Scientist: The target is a B30.2/SPRY domain-containing protein from Clupeocephala: MGNKCSLKIIQQFAVEVILDPDTANPYLVLSRDGKQVHHADVRQKLSDNPNRFDVCFNVLGKQGFSSGKFYFEVQVQDKTDWTVGVAKESSERKGNITLSPEDGFWTIWLRNEDEYEAIDYPSVHLSVKSQLQKVGVFVDYEGGMVSFYDADTADHLYTFSDCNFTEKLLPYFSPCTNDDGENSLVSLTSRTPLNLLRFVAFQ

The starting minibinder is: DKKEKDEFFNKIAEILYKKGPEFVSKNIDSPKDAVEFLEKSGELKYEKDKILFKKYKNQILRSKAISQYIQLLRKKYKKLQQ

Backbone model:
């Protein structure tokens, strides 16, 4: 893709993302269809396994990619904190996770309602005109790029360039640690109008 | 190594915990603020910890665990004010 690739063209590479419950931190609750995740106050009794994040409130997509181009969208509407992007299949699962390309993560995050950053080296502040509602994530595996878009306005947010991908990449999500139950991340595909459910807080 | 890093990051979390939700909510918004606090505050009293801080400073800035812990403390304080 050149610097002027339109979001409409990129959306033709859309894939469906289903969250992988075997990777989910025990404080994360996944919807039955695997398309929504939120943080809860009560740790679930889940089997431990090598692939599960045990400290960080992370979850991965079930299907990964080791070639070509792929795209997915994440609804982040009304969330004050979140992290989205892609991770290497071999990425660290146990203990603290450092979100950097050197450690196999290519992500952007929102902190405290309005602080958007790409977690690069060094991290880059992202000037976002209005609060993001839907984030597009595009990977060009052979081109060594991970790009982020505002999926509603088509604005480009950030591109990680010169990535040397050598293994499968998985969609990566962290829904936030502030779970009154008002916020959840929802994975979306641009091919299917199945989106737009916001997980509503349980009172 | 990974074990050394995780133990040091747990120490950072303990320092933030002892400062409490009010202090963190008013002074520490992000891992960057936590790094600045650790540099200025004298909470890293032992030479071993100062060495580890220099070694892992850039990883603290990108730490998911530190970031999420700061968020938890800040939100706890906001709820207590309601």
């Amino acid at each position: 893709m050149g610097n002027k690739c339109s979001l409409k063209i990129i959306q033709q590479f859309a894939v469906e993302v289903i969250l992988d419950p075997d990777t989910a931190n025990p404080y994360l609750v996944l919807s039955r269809d695997g398309k929504q995740v939120h943080h809860a106050d009560v740790r679930q009794k889940l089997s431990d396994n090598p692939n599960r994040f045990d400290v960080c409130f992370n979850v991965l997509g079930k299907q990964g990619f080791s070639s070509g181009k792929f795209y997915f969208e994440v609804q982040v509407q009304d969330k004050t904190d979140w992290t989205v992007g892609v991770a290497k299949e071999s990425s660290e699962r146990k203990g603290n996770i450092t979100l950097s390309p050197e450690d196999g993560f290519w992500t952007i995050w929102l902190r405290n309602e309005d602080e958007y950053e790409a977690i690069d080296y060094p991290s880059v502040h992202l000037s976002v005109k209005s609060q993001l509602q839907k984030v597009g994530v595009f990977v060009d595996y052979e081109g060594g790029m991970v790009s982020f878009y505002d999926a509603d306005t088509a604005d480009h947010l950030y591109t990680f360039s010169d990535c040397n991908f050598t293994e499968k990449l998985l969609p990566y999500f962290s829904p936030c640690t502030n779970d009154d139950g008002e916020n959840s991340l929802v994975s979306l595909t641009s091919r299917t109008p199945l989106n737009l459910l916001r997980f509503v807080a349980f009172q | 190594d990974k074990k050394e890093k995780d133990e040091f990051f747990n120490k950072i979390a303990e320092i933030l915990y002892k400062k409490g939700p009010e202090f963190v909510s008013k002074n520490i918004d992000s891992p960057k603020d936590a790094v600045e606090f650790l540099e200025k505050s004298g909470e890293l009293k032992y030479e071993k910890d100062k060495i580890l801080f220099k070694k892992y400073k850039n990883q603290i800035l990108r730490s998911k665990a530190i970031s999420q812990y700061i968020q938890l403390l800040r939100k706890k304080y906001k709820k207590l004010q309601q």

Colleague: Every structure and outcome here comes from prediction, and none from measurement.

Scientist: Does swapping binder Arg62 to Lys disrupt association with the target?

Colleague: Yes, predicted association is disrupted, so the start remains the incumbent. Arg62, in helix 4, lies against target Ser100, Ile119 and Tyr121 and hydrogen-bonds to the backbones of Leu99 and Asp120. The lysine candidate cannot be placed reliably, so what it loses is unclear.

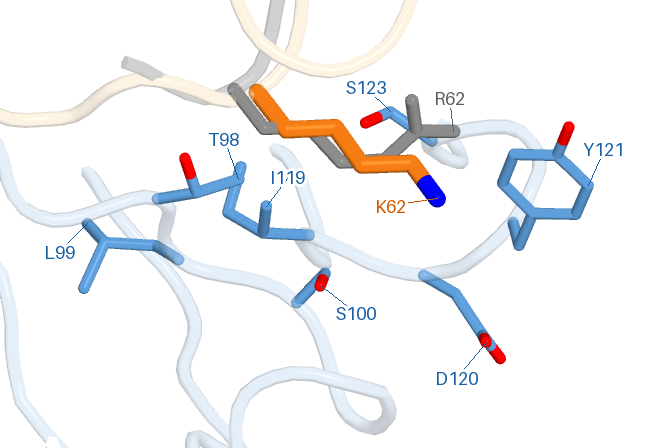
Binder Arg62 (gray) to Lys (orange), overlaid on the starting pose, with target residues including Leu99, Asp120 and Tyr121 in blue. These views use one predicted model apiece and draw its polar contacts as dashes; the text follows the consensus of the predictions, so the two can differ.

Scientist: How does swapping binder Lys64 to Glu change binding?

Colleague: It greatly boosts predicted binding, and this candidate becomes the incumbent. Both residues sit in helix 5 against target Cys56, Ile97 and Leu99, but glutamate adds a salt bridge to Arg111 and hydrogen bonds to Thr83 and Tyr172. A positive charge flanked by hydroxyls plausibly suits a carboxylate. Target Ser174, formerly bonded to the lysine, now bonds to binder Gln68.

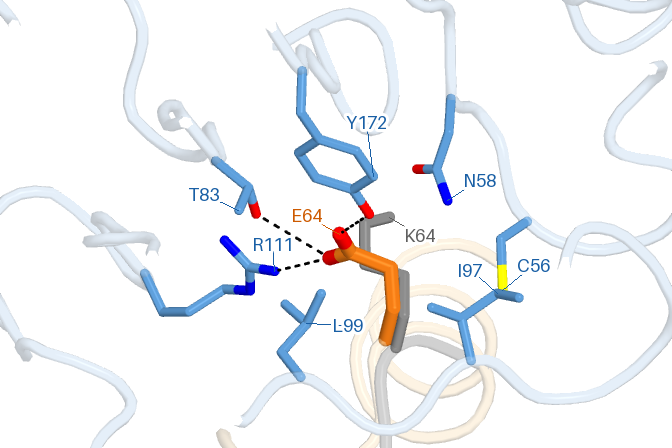
Binder Lys64 to Glu, with target Cys56, Thr83, Arg111 and Tyr172.

Scientist: True or false: swapping the binder's Asn58 to Met weakens binding.

Colleague: False; modelled binding barely shifts, and the incumbent stays. This helix 4 asparagine touches and hydrogen-bonds to target Tyr121, while methionine finds no lasting partner. That contact appears dispensable.

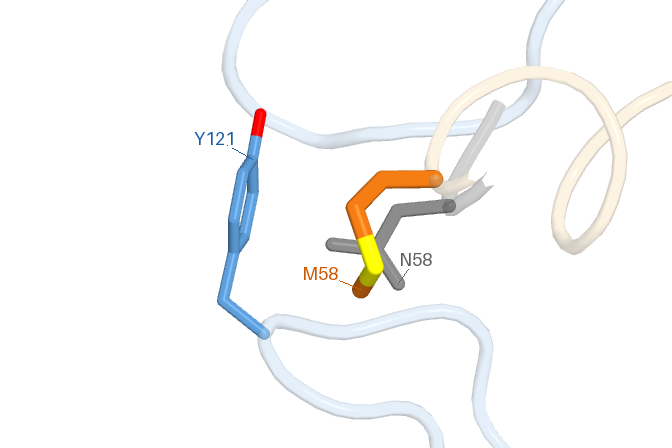
Binder Asn58 to Met, with target Tyr121.

Scientist: With Glu64 in the binder, does Arg62 to Lys disrupt association?

Colleague: No, predicted association is essentially unaffected, and Arg62 stays. Lysine keeps the backbone bond to target Leu99 and the contact with Ile119, and bonds to the backbone of Asp120, though contacts with Ser100 and Tyr121 go. Perhaps the anchoring by binder Glu64 makes this swap easier to tolerate than before.

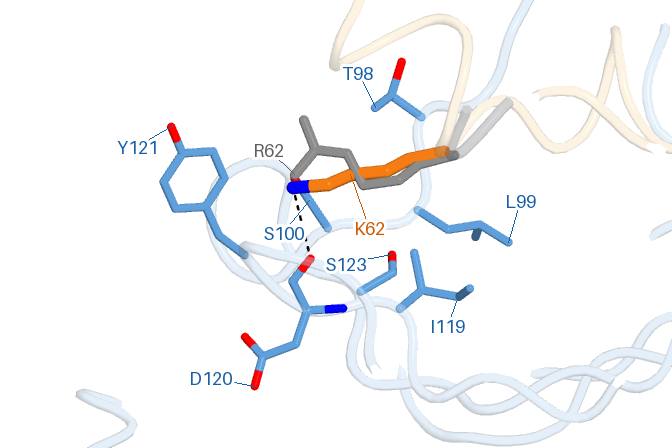
Binder Arg62 to Lys, with target Leu99, Ile119, Asp120 and Tyr121.

Scientist: Explain briefly what binder Glu64 to Tyr does to binding.

Colleague: It severely erodes computed binding, so Glu64 stays. Tyrosine nestles among target Cys56, Ile97, Leu99 and Cys176, but gives up the bridge to Arg111 and the bonds to Thr83 and Tyr172. It also replaces binder Gln68 as the partner of target Ser174. Aromatic bulk seems a poor substitute for that polar network.

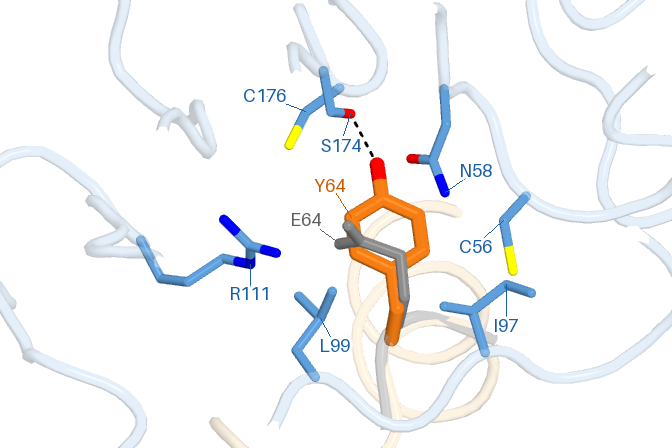
Binder Glu64 to Tyr, with target Cys56, Arg111, Ser174 and Cys176.

Scientist: True or false: binder Asp29 to Lys makes for weaker binding.

Colleague: False, predicted binding strengthens, giving a new incumbent. This loop position bonds to target Asn112 through its backbone either way, so direct contacts don't explain the gain. In the starting model Asp29 lies near target Glu115, so relief of charge repulsion is one possibility.

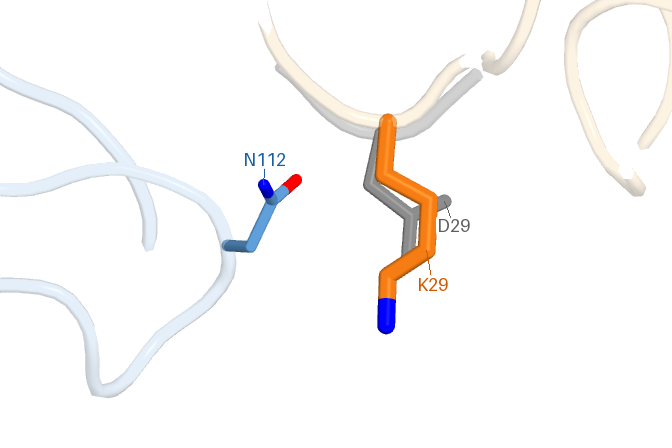
Binder Asp29 to Lys, with target Asn112.

Scientist: Does binder Glu64 to Asn disrupt association?

Colleague: Yes, it is predicted to, and the incumbent stands. Asparagine keeps the backbone bond to target Ile97 and finds the target's Asn58, but loses the links to Thr83, Tyr172 and Arg111. Its shorter reach and lack of charge probably account for that.

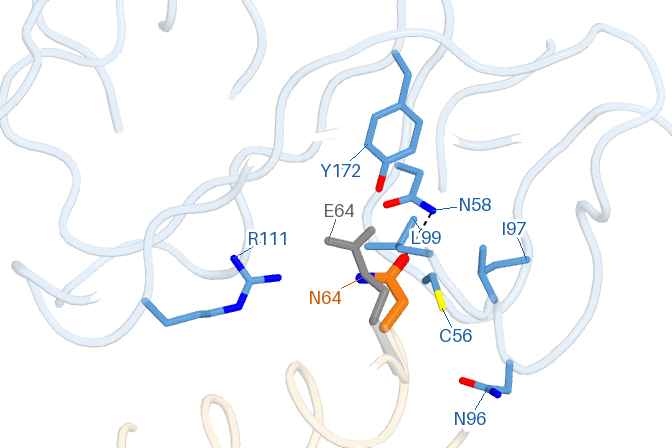
Binder Glu64 to Asn, with target Asn58, Ile97, Arg111 and Tyr172.

Scientist: How does returning binder Glu64 to Lys change binding?

Colleague: It erodes predicted binding, so glutamate is kept. Lysine puts a positive charge beside target Arg111, presumably turning attraction into repulsion, and trades the Thr83 and Tyr172 bonds for Ser174. Binder Gln68 and Gln71 also lose their bonds to target Ser174 and Asp81, respectively.

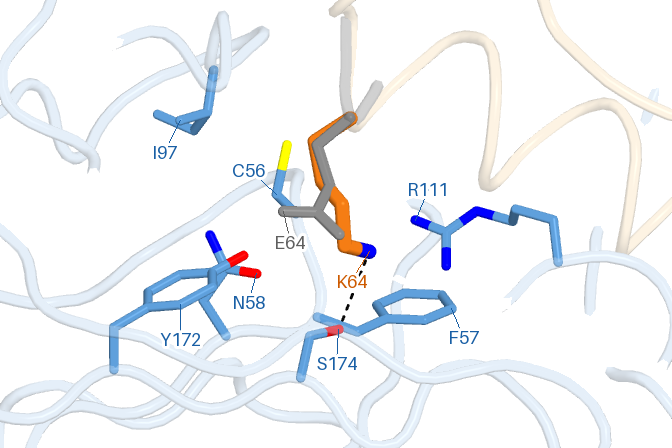
Binder Glu64 to Lys, with target Arg111, Tyr172 and Ser174.

Scientist: True or false: binder Lys79 to Arg weakens binding.

Colleague: False; computed binding hardly moves, and Lys79 stays. Either residue forms a salt bridge from helix 5 to target Asp41, suggesting that either positive group serves. Binder Ala65 loses its backbone bond to target Asn96 at no evident cost.

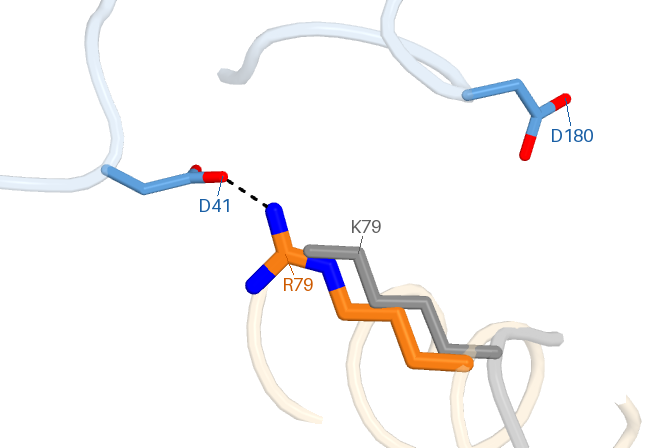
Binder Lys79 to Arg, with target Asp41 and Asp180.

Scientist: Is association disrupted by swapping binder Gln68 to Thr?

Colleague: Yes, modelled association suffers, and the swap is dropped. From helix 5, glutamine hydrogen-bonds to target Ser174 and the backbone of Phe57. Threonine still touches Phe57 but seems too short to make those bonds. Elsewhere, binder Ser67 loses contact with target Trp109, and backbone bonds to target Asn96 and Asn112 disappear.

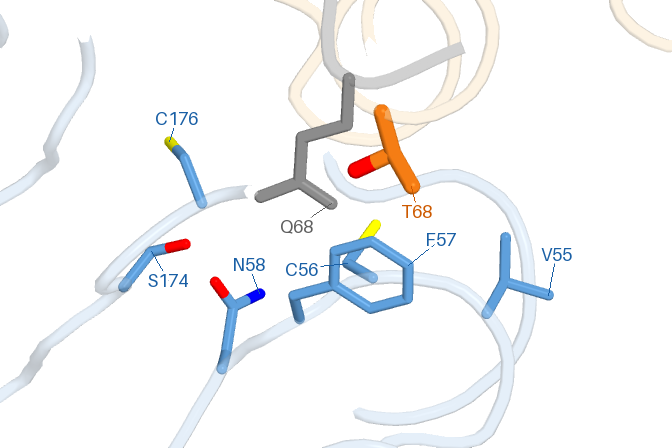
Binder Gln68 to Thr, with target Cys56, Phe57 and Ser174.

Scientist: What does binder Asp6 to Tyr do to binding?

Colleague: It erodes predicted binding, so Asp6 stays. In helix 1, aspartate only grazes target Lys94, Gly95 and Asn96, and tyrosine just brushes Gly95. Nearby, binder Lys2 loses its bond to the backbone of target Lys94 but gains a salt bridge to target Glu92. These mixed changes don't clearly explain the decline.

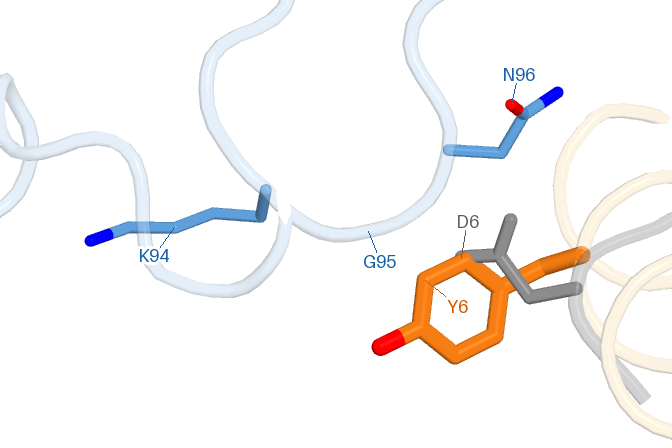
Binder Asp6 to Tyr, with target Lys94, Gly95 and Asn96.

Scientist: True or false: swapping binder Gln68 to Glu gives a weaker binder.

Colleague: True, it is predicted to be weaker, and Gln68 stays. Glutamate still bonds to target Ser174 and the Phe57 backbone, so its own contacts offer no clear cause. It may be costly to shield a charge from water here, or to lose the amide's hydrogen-bond donor. As with threonine, binder Ser67 parts from target Trp109, and binder Lys29 loses its bond to target Asn112.

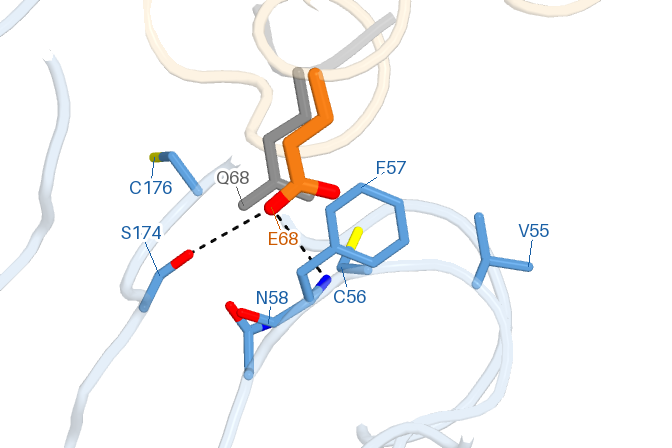
Binder Gln68 to Glu, with target Cys56, Phe57 and Ser174.

Scientist: Does binder Lys29 to Met disrupt association?

Colleague: No, predicted association is about the same, and Lys29 stays. The backbone bond to target Asn112 persists. Since neutral methionine does as well as lysine, the earlier gain probably owes more to removing aspartate than to adding a positive charge.

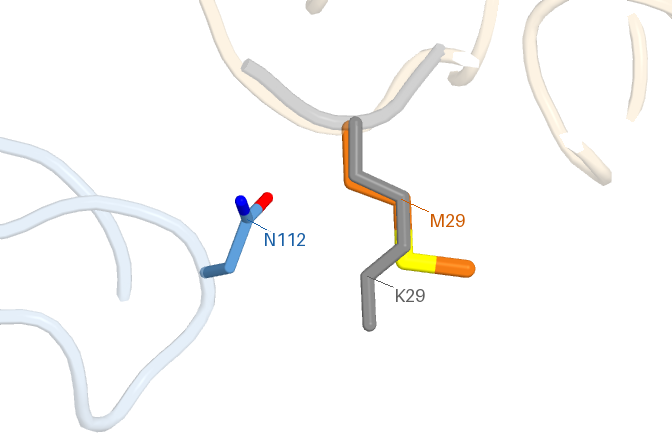
Binder Lys29 to Met, with target Asn112.

Scientist: Explain how binder Glu64 to Arg changes binding.

Colleague: It sharply erodes modelled binding, and the incumbent holds. Arginine still rests against target Cys56, Ile97 and Leu99, but loses the Thr83 and Tyr172 bonds and brings a bulky positive group near Arg111, which likely repels it. It also takes over target Ser174 from binder Gln68.

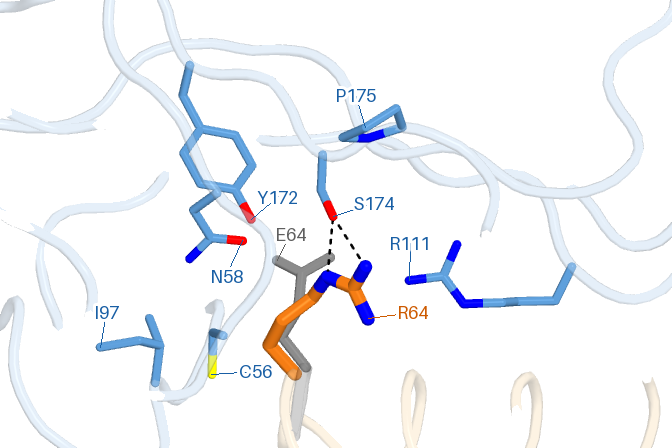
Binder Glu64 to Arg, with target Arg111, Tyr172 and Ser174.

Scientist: True or false: binder Ala13 to Lys weakens binding.

Colleague: False, it is expected to bind more strongly, and becomes the incumbent. Alanine has no consistent target contact, whereas the longer lysine reaches from helix 1 to hydrogen-bond with target Asn96. Binder Lys5 and Asp6 gain bonds to that residue too, while binder Ser63 and Ala65 lose theirs. The benefit may come from helix 1 engaging this target loop more fully.

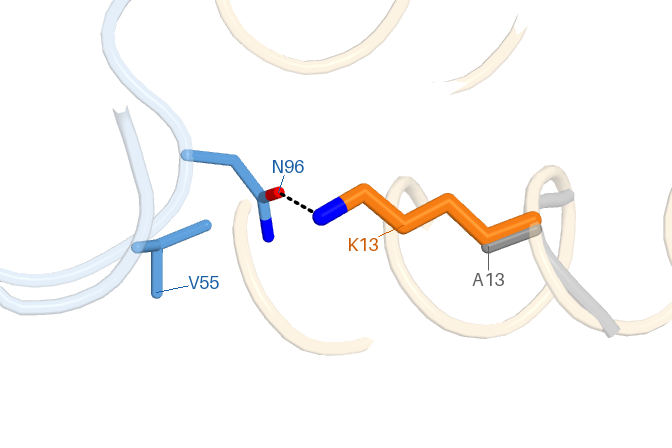
Binder Ala13 to Lys, with target Val55 and Asn96.

Scientist: Does swapping binder Leu61 to Ser disrupt association?

Colleague: No, computed association is much the same, so Leu61 stays. Either residue, in helix 4, only skims target Trp109, and contacts elsewhere are both gained and lost. Leucine's hydrophobic bulk seems to add little to the interface.

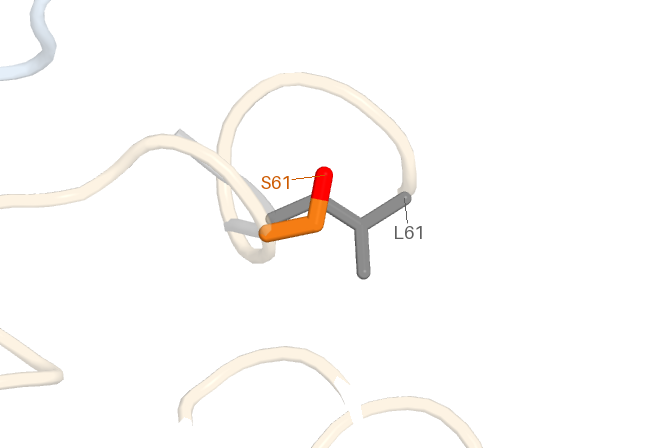
Binder Leu61 to Ser, with no target residue near enough to be drawn.

Scientist: Which candidate is best overall?

Colleague: The one combining Lys64 to Glu, Asp29 to Lys and Ala13 to Lys. It is predicted to bind far better than the start, with a confidently modelled interface. Its sequence is: DKKEKDEFFNKIKEILYKKGPEFVSKNIKSPKDAVEFLEKSGELKYEKDKILFKKYKNQILRSEAISQYIQLLRKKYKKLQQ

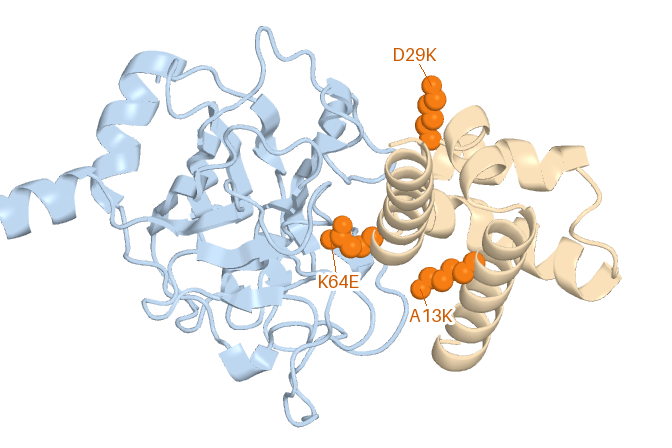
The final complex, with the target pale blue, the binder pale orange, and the changed binder side chains Lys13, Lys29 and Glu64 as orange spheres.

Scientist: What does this target want from a binder?

Colleague: Above all, the predictions favor glutamate at binder position 64, meeting target Arg111, Thr83 and Tyr172. Next to it they favor glutamine at 68, a neutral amide long enough to reach target Phe57 and Ser174. They also prefer lysine at binder position 13, facing target Asn96, and lysine or methionine over aspartate at 29. Arginine is the safer choice at binder position 62, although lysine is tolerated alongside Glu64, and either serves at 79, opposite target Asp41. Binder positions 58 and 61 accept the swaps tried.

The predictions argue against asparagine, tyrosine or a positive charge at binder position 64, threonine or glutamate at 68, and tyrosine at 6.